The starting design is a nanobody of 117 residues, modelled against a UbiC transcription regulator-associated domain-containing protein from Gammaproteobacteria. It sits with CDR2 against a short helical stretch of the target and CDR3 across the neighboring loops and strand. Residues are numbered sequentially along each chain, not by an antibody convention.

Target sequence: MLRPASAHVAEAFGINEGENVIHLRTLRRVNGVALCLIDHYFADLRFWPVLQTFSHGSLHDLLRDRLDVELTRVRTKISARRAQAKESKLLEIPNMAPLLCVRTLNSREGESLTAEYSVSLTRADMIEFTMEH

Starting nanobody: QVQLQESGGGLVQAGGSLRLSCAASGSTFSFDVMGWYRQAPGKQRELVAVIIGGDPEYADSVKGRFTISRDNAKNTVYLQMDSLRPEDTAVYYCNARRYSSGIYYYWGQGTQVTVSS

Computed backbone of the complex, before any changes:
Amino acid sequence: MLRPASAHVAEAFGINEGENVIHLRTLRRVNGVALCLIDHYFADLRFWPVLQTFSHGSLHDLLRDRLDVELTRVRTKISARRAQAKESKLLEIPNMAPLLCVRTLNSREGESLTAEYSVSLTRADMIEFTMEH
Amino acid sequence: QVQLQESGGGLVQAGGSLRLSCAASGSTFSFDVMGWYRQAPGKQRELVAVIIGGDPEYADSVKGRFTISRDNAKNTVYLQMDSLRPEDTAVYYCNARRYSSGIYYYWGQGTQVTVSS
Repeated sequence: MLRPASAHVAEAFGINEGENVIHLRTLRRVNGVALCLIDHYFADLRFWPVLQTFSHGSLHDLLRDRLDVELTRVRTKISARRAQAKESKLLEIPNMAPLLCVRTLNSREGESLTAEYSVSLTRADMIEFTMEH
Repeated sequence: QVQLQESGGGLVQAGGSLRLSCAASGSTFSFDVMGWYRQAPGKQRELVAVIIGGDPEYADSVKGRFTISRDNAKNTVYLQMDSLRPEDTAVYYCNARRYSSGIYYYWGQGTQVTVSS
């Protein structure tokens, strides 16, 4: 949907709060179990005629296949918090259950401007991050 | 300097119609997105309609009653407002966007629309 940017969304794109952005919410399930709730934001409204047709599958595949937009990860912030009531219902978990919050900035390949900002909320009891150095 | 100028606002009775126009001047380029926003007293500014590459998008509250259109040759965007209701009373703002090395927003000064019952 097209909606006004909240403060953290506006900061991610370097735009004024209240400017309309594209907002898509996806729920990922694995073997019927709700795992991850993802809010996707895009400031380039030219993506909307295509993104409004999204129903299932990979959002990034849709961007690549229909818009010739290839995204690369620029920055990821990981934090933890407790689920609020509506998040608990969507993820089918107890209220105040621990979540990993992953905020990601993606840009178009070869560009510095943020193309996508995403916020994922993942059940902390069902995920493990591995980083190699 | 890019300037956006709205016209066509005014007072109208419920069920009536108005046509808003917004002309852009001082631009050497075409805008990627043009649209209309409104702000009622004590409320946040809200999207009414946008036109993106010829594709219109409407707020649910105005869908079927309002029509956005654009004349690229005149660098002008229009809002045809039909079946007006008192809740449509607001200041209506023209907006344009350009995507280049950044995201550039241009705003008009606003035109008052008042719908009496």

All structures and binding changes here are computed, and none has been confirmed by experiment.

The binder's I52 nestles against L45, R46, W48 and P49 of the target. Around it, the binder's V33 touches L45, D32 forms a salt bridge with R46, D55 rests on P49, and E57 and the framework residue L47 reach L2. From CDR3, R97 and Y99 hydrogen bond to the target's backbone, while Y105 lies on its I15 and E19. Each trial makes swaps in the best binder so far, called the template, and is compared with it.

Trial 1 is I52Y+Y105F. I52 fills the center of the target's helical patch, and Y105 covers the target's I15 and E19. With these swaps, the binder is predicted to grip the target worse. No reliable bound arrangement emerges, so the new contacts are unknown. Tyrosine may be too bulky for the site isoleucine occupies, though the hydroxyl lost at 105 could also matter.

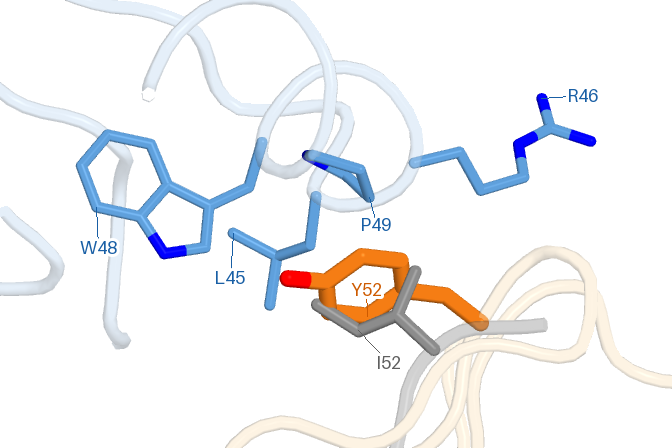
I52Y beside the target's L45, R46, W48 and P49, with the old side chain gray, the new one orange and target residues blue. Here and below, any dashes link polar atoms that lie close in one sampled model; some don't hold up in repeat predictions, and the text doesn't count them.

Trial 2, V33L+Y105W, enlarges the CDR1 valine that touches the target's L45 and the tyrosine over its I15 and E19. After these swaps, the predicted affinity is far lower. The model cannot place the variant with confidence. Both side chains remain largely hydrophobic, so crowding is a plausible cause.

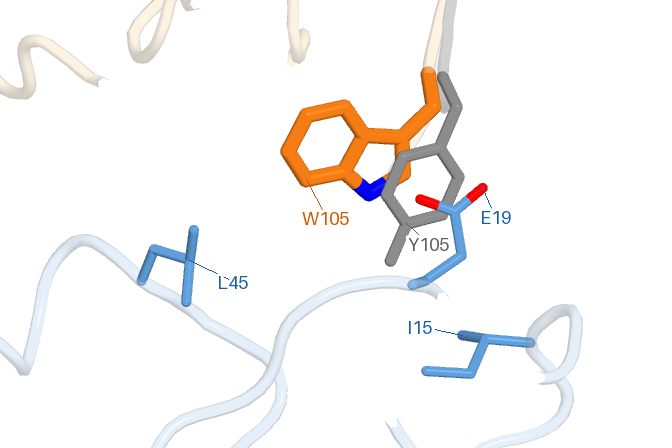
Y105W, superposed on the template, with the target's I15, E19 and L45.

Trial 3, R97T+Y105V, pairs a smaller residue at 105 with a change to R97, which hydrogen bonds to the backbone of the target's N20 and leans on L45. Carrying both, the design is expected to be a much weaker binder than the template. Its placement is uncertain. Arginine supplies a long hydrocarbon stem and hydrogen-bond donors at its tip, and threonine probably cannot reach far enough to do either job.

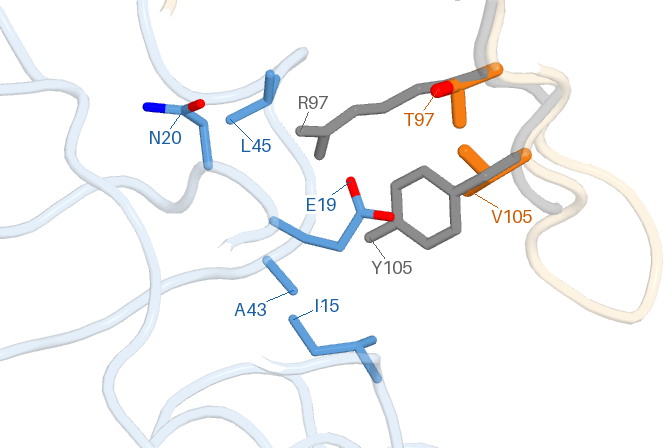
R97T+Y105V, superposed on the template, with the target's I15, E19, N20, A43 and L45.

Trial 4 is Y99R+S100G, both in CDR3. Y99 hydrogen bonds to the target's backbone at A43 and L45 and lies against D44 and R46, whereas S100 only grazes L113. In this variant, predicted recognition of the target is far poorer, with no dependable binding geometry. Y99 has more contacts to lose, and an arginine there would also bring positive charge near the target's R46, but the pair does not separate the two effects.

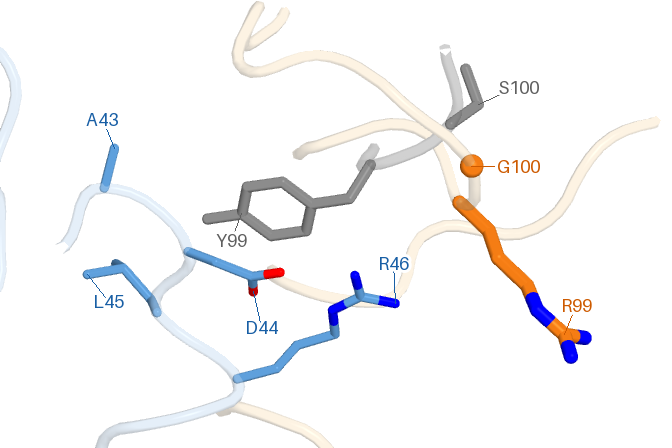
Y99R+S100G, superposed on the template, with the target's A43, D44, L45 and R46.

Trial 5 is V50M+I103S. V50, in CDR2, brushes the target's L2, and I103, in CDR3, brushes its I15 and A43. Once these swaps are made, the modelled interaction is severely undermined and the binder finds no convincing position. Such light contacts do not explain so large a loss.

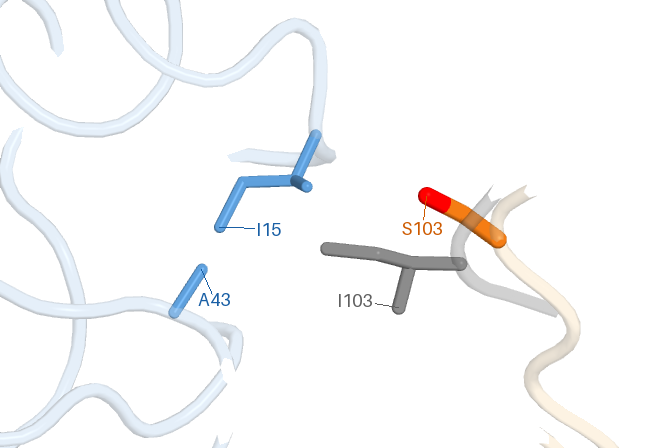
I103S, superposed on the template, with the target's I15 and A43.

Trial 6 puts polar amides in place of the arginine that reaches the target's N20 and L45 and the tyrosine on its I15 and E19. Consider this pair, R97Q+Y105N, which is predicted to worsen binding greatly. No trustworthy complex results. Glutamine can donate hydrogen bonds, but it is shorter than arginine and uncharged, and asparagine offers less surface than a ring. Either shortfall could contribute.

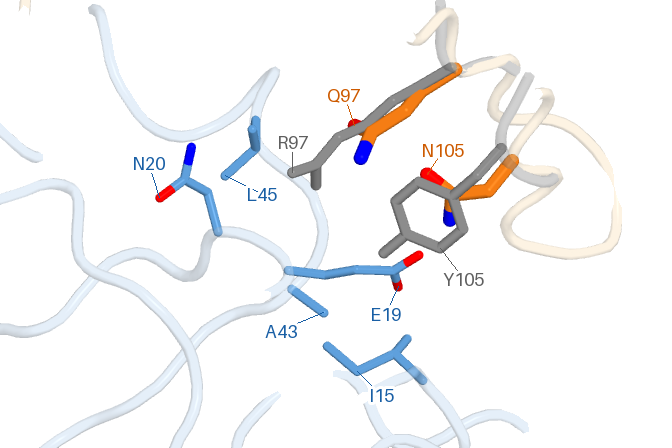
R97Q+Y105N with the target's I15, E19, N20, A43 and L45.

Trial 7 is I52F+E57Y+S101K+I103T. I52 holds the helical patch, E57 touches the target's L2 and hydrogen bonds to its W48, and S101 and I103 make glancing contacts, with L113 and with I15 and A43 respectively. With all four, the binder is predicted to grip far worse, and its position is unresolved. A second aromatic at 52 is consistent with limited room there, although four swaps leave the cause open.

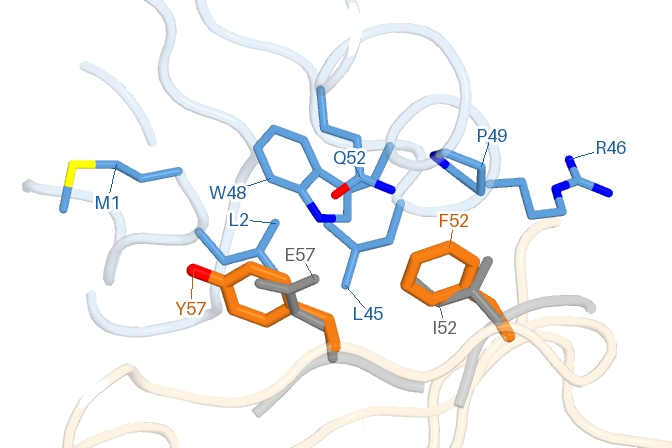
I52F+E57Y with the target's L2, L45, R46, W48, P49 and Q52.

Trial 8 is D55N+R97S+Y99N+I103S. D55 rests on the target's P49 and I103 skims its I15 and A43, while R97 and Y99 supply all the binder's hydrogen bonds to the target backbone. After these swaps, the computed affinity is much lower, and no clear binding mode appears. Shortening three CDR3 side chains together probably strips away much of the loop's hold.

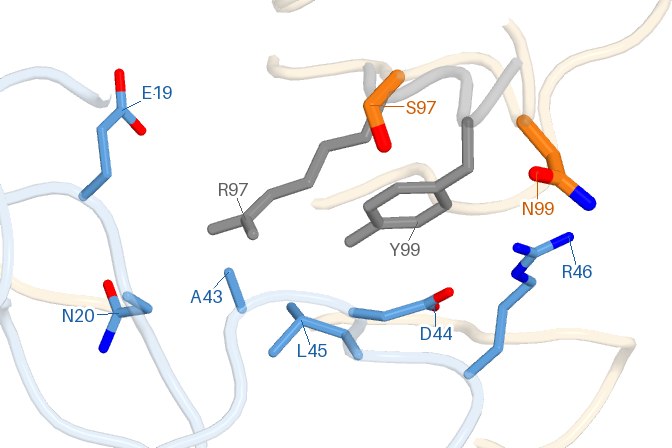
Y99N+R97S, superposed on the template, with the target's E19, N20, A43, D44, L45 and R46.

Trial 9 is E57Y+S101R. E57 contacts the target's L2 and W48, with a hydrogen bond to the latter, and S101 just reaches L113. Carrying these swaps, the design is predicted to be a stronger binder, and it becomes the template. Y57 gives up the hydrogen bond and the L2 contact but lies against the target's W48, P49 and Q52. An aromatic ring plausibly suits a tryptophan and proline surface better than a carboxylate does. R101 still only grazes L113. Elsewhere, the binder's R97 gains a salt bridge with E19, and Y105 gains hydrogen bonds to N16. Neither swap can take sole credit, but E57Y alone is unlikely to explain the loss in trial 7.

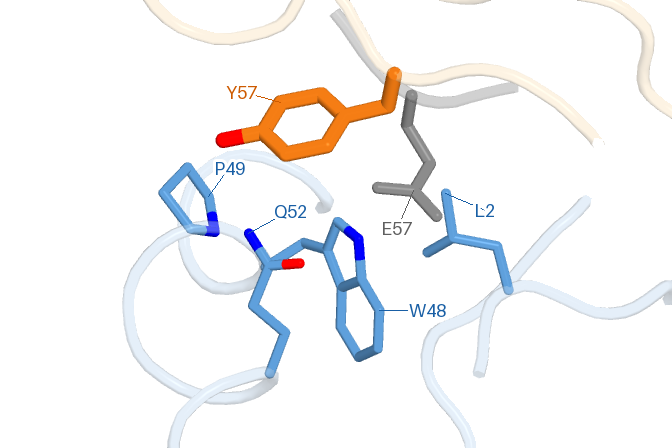
E57Y with the target's L2, W48, P49 and Q52.

Trial 10 is P56G+Y105S. P56, in CDR2, has no lasting contact with the target, while Y105 now touches the target's I15, N16 and E19 and hydrogen bonds to N16. In this variant, predicted recognition is better, and both swaps are carried forward. S105 trades all those contacts for a hydrogen bond to E19, and G56 stays clear of the target. The contacts do not readily explain the gain. Glycine may let CDR2 settle more comfortably, and a ring at 105 appears dispensable in this setting.

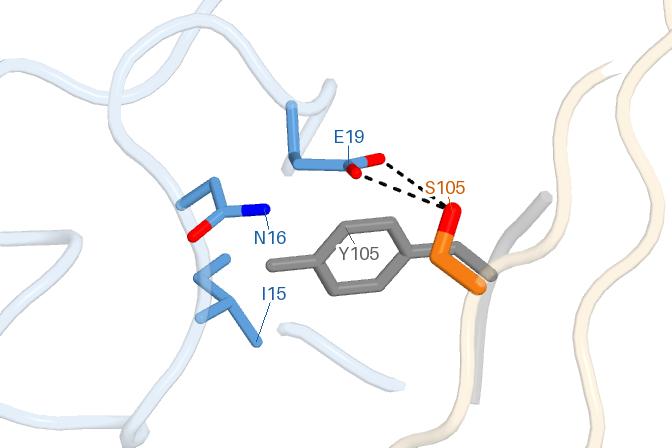
Y105S with the target's I15, N16 and E19.

Trial 11 is V33T+S105R. V33 sits against the target's L45, and S105 hydrogen bonds to its E19. Once the swaps are made, the predicted interaction is weakened, so the template stays. R105 lies along the target's I15 and forms a salt bridge with E19, but T33 hardly meets L45. The binder's Y37 and Y57 gain hydrogen bonds to the N20 backbone and Q52 respectively. Meanwhile its I52 loses contact with R46, Y57 leaves P49, and R97 loses its salt bridge with E19. The new bonds may not repay the looser fit on the helical patch.

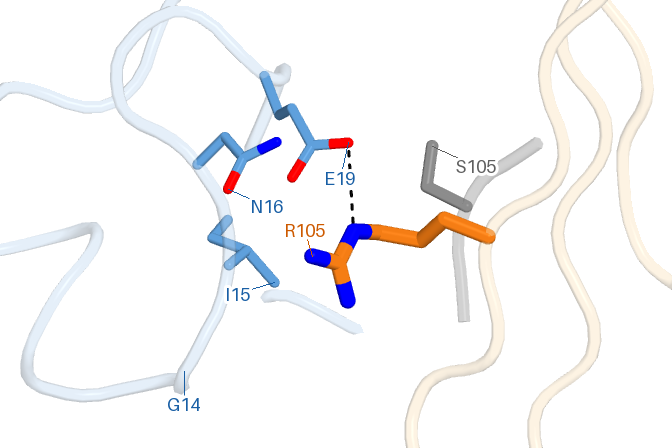
S105R with the target's G14, I15, N16 and E19.

Trial 12 changes D32, the salt-bridge partner of the target's R46, along with V33 and I52, which share its L45, and S100, which skirts L113. Consider the set, D32W+V33M+I52M+S100F, which is expected to worsen binding sharply. The model settles on no credible complex. Removing a charge pair while adding bulk or length around the same patch probably spoils the fit.

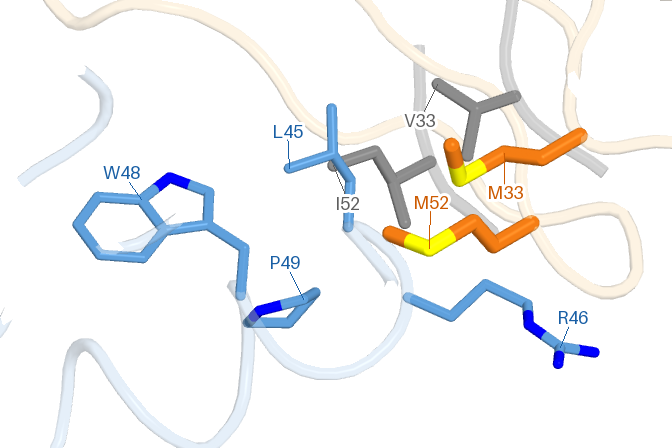
I52M+V33M with the target's L45, R46, W48 and P49.

Trial 13 is R97Q+S100G. In the template, R97 has a salt bridge with the target's E19 as well as its N20 backbone bond and L45 contact, and S100 grazes L113. With these swaps, the binder is predicted to grip worse. Q97 only brushes E19 and L45, and G100 remains marginal. The binder's I103 moves onto the target's A43, but Y99 loses its hydrogen bond to that residue's backbone. The lost contacts suggest that position 97 benefits from arginine's reach and charge.

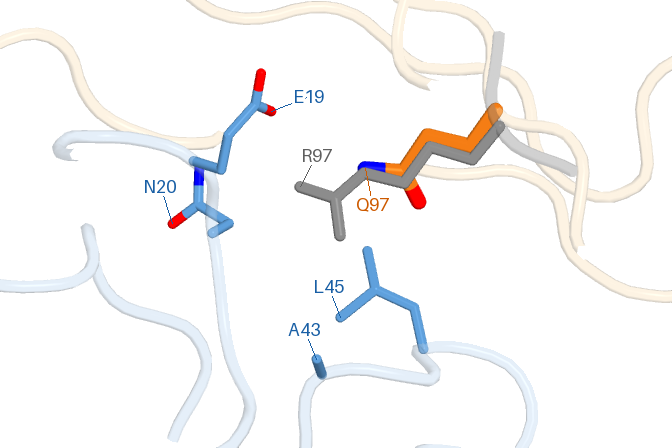
R97Q with the target's E19, N20, A43 and L45.

Trial 14, D32K+R97G, alters the binder's partners for the target's R46 and E19. After these swaps, the predicted affinity is far lower, and the binder cannot be placed reliably. Lysine would face R46 with a like charge, and glycine has no side chain to offer E19, N20 or L45, so both are likely liabilities.

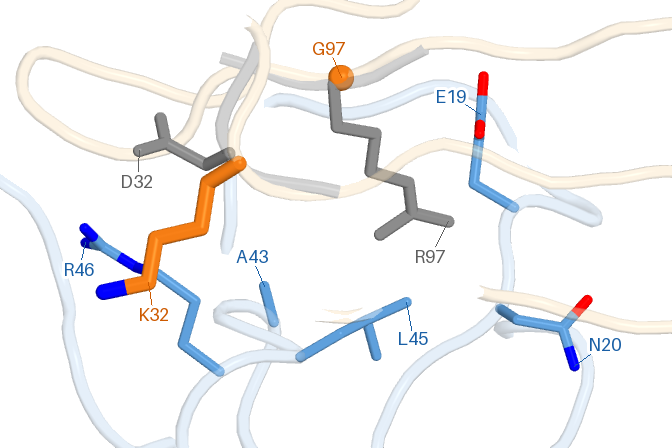
R97G+D32K, superposed on the template, with the target's E19, N20, A43, L45 and R46.

Trial 15 is V33T+S100G+G102R+S105R. V33 touches the target's L45, S100 and G102 both skim L113, and S105 hydrogen bonds to E19. Carrying all four, the design is predicted to be a stronger binder and replaces the template. R105 lies on the target's I15, forms a salt bridge with E19, and hydrogen bonds to N16 and the G14 backbone. The binder's Y37 gains hydrogen bonds to N20, while R97 gives up its salt bridge. T33, G100 and R102 touch the target only lightly.

This variant differs from trial 11 only by S100G+G102R, so that pair turns a predicted loss into a gain. Since neither residue makes much contact, they may act by reshaping CDR3, letting R105 engage more fully while I52 keeps its hold on the target's R46.

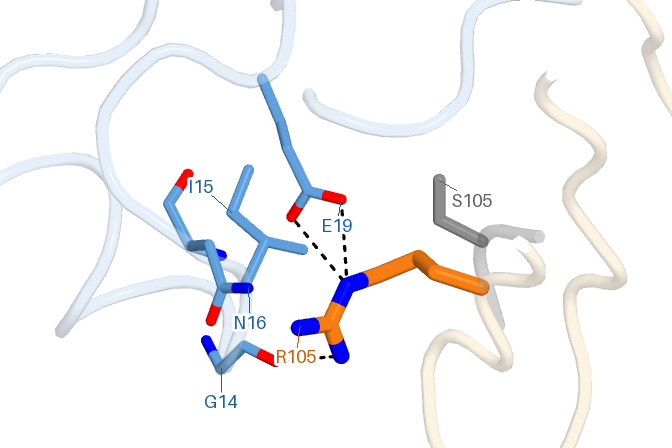
S105R with the target's G14, I15, N16 and E19.

The best design overall is that of trial 15, which differs from the start by V33T+P56G+E57Y+S100G+S101R+G102R+Y105R. It is predicted to bind far better than the starting nanobody, and its interface is modelled with moderate confidence.

Final nanobody: QVQLQESGGGLVQAGGSLRLSCAASGSTFSFDTMGWYRQAPGKQRELVAVIIGGDGYYADSVKGRFTISRDNAKNTVYLQMDSLRPEDTAVYYCNARRYGRRIYRYWGQGTQVTVSS

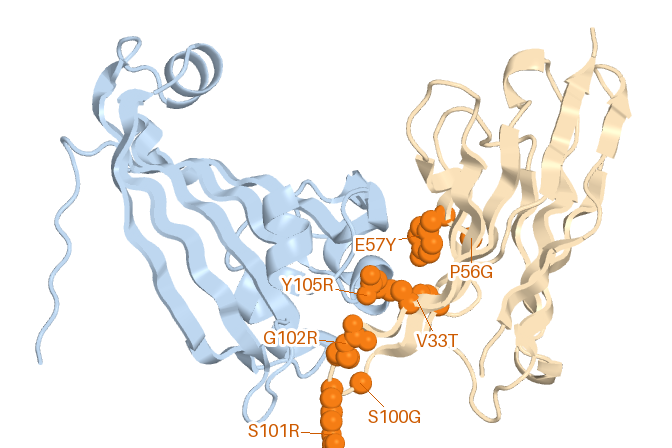
The whole final complex, with the target pale blue, the binder pale orange and side chains that differ from the start as orange spheres.

The predictions favor a binder that holds two neighboring surfaces of this target. On the helical patch, they favor a compact branched side chain, I52, against the target's L45, R46, W48 and P49. It is flanked by an acid, D32, for R46 and an aromatic, Y57, that covers W48 and hydrogen bonds to Q52. The binder's R97 and Y99 provide long side chains and hydrogen bonds to the target backbone at N20, A43 and L45.

On the target's G14 to N20 stretch, the predictions favor hydrogen-bond donors and a positive charge for E19. R105 supplies both, although it comes out ahead only alongside G100 and R102. The binder's I103 adds hydrophobic contact with I15 and L113, and the framework contributes Y37 at N20, L47 at L2 and N20, and W107 at E19.

The predictions disfavor variants that add bulk at 33 or 52, remove the acid at 32, shorten R97, or replace Y99 or I103. Every one of those swaps comes with others, so each is a caution about a position and falls short of a proven rule.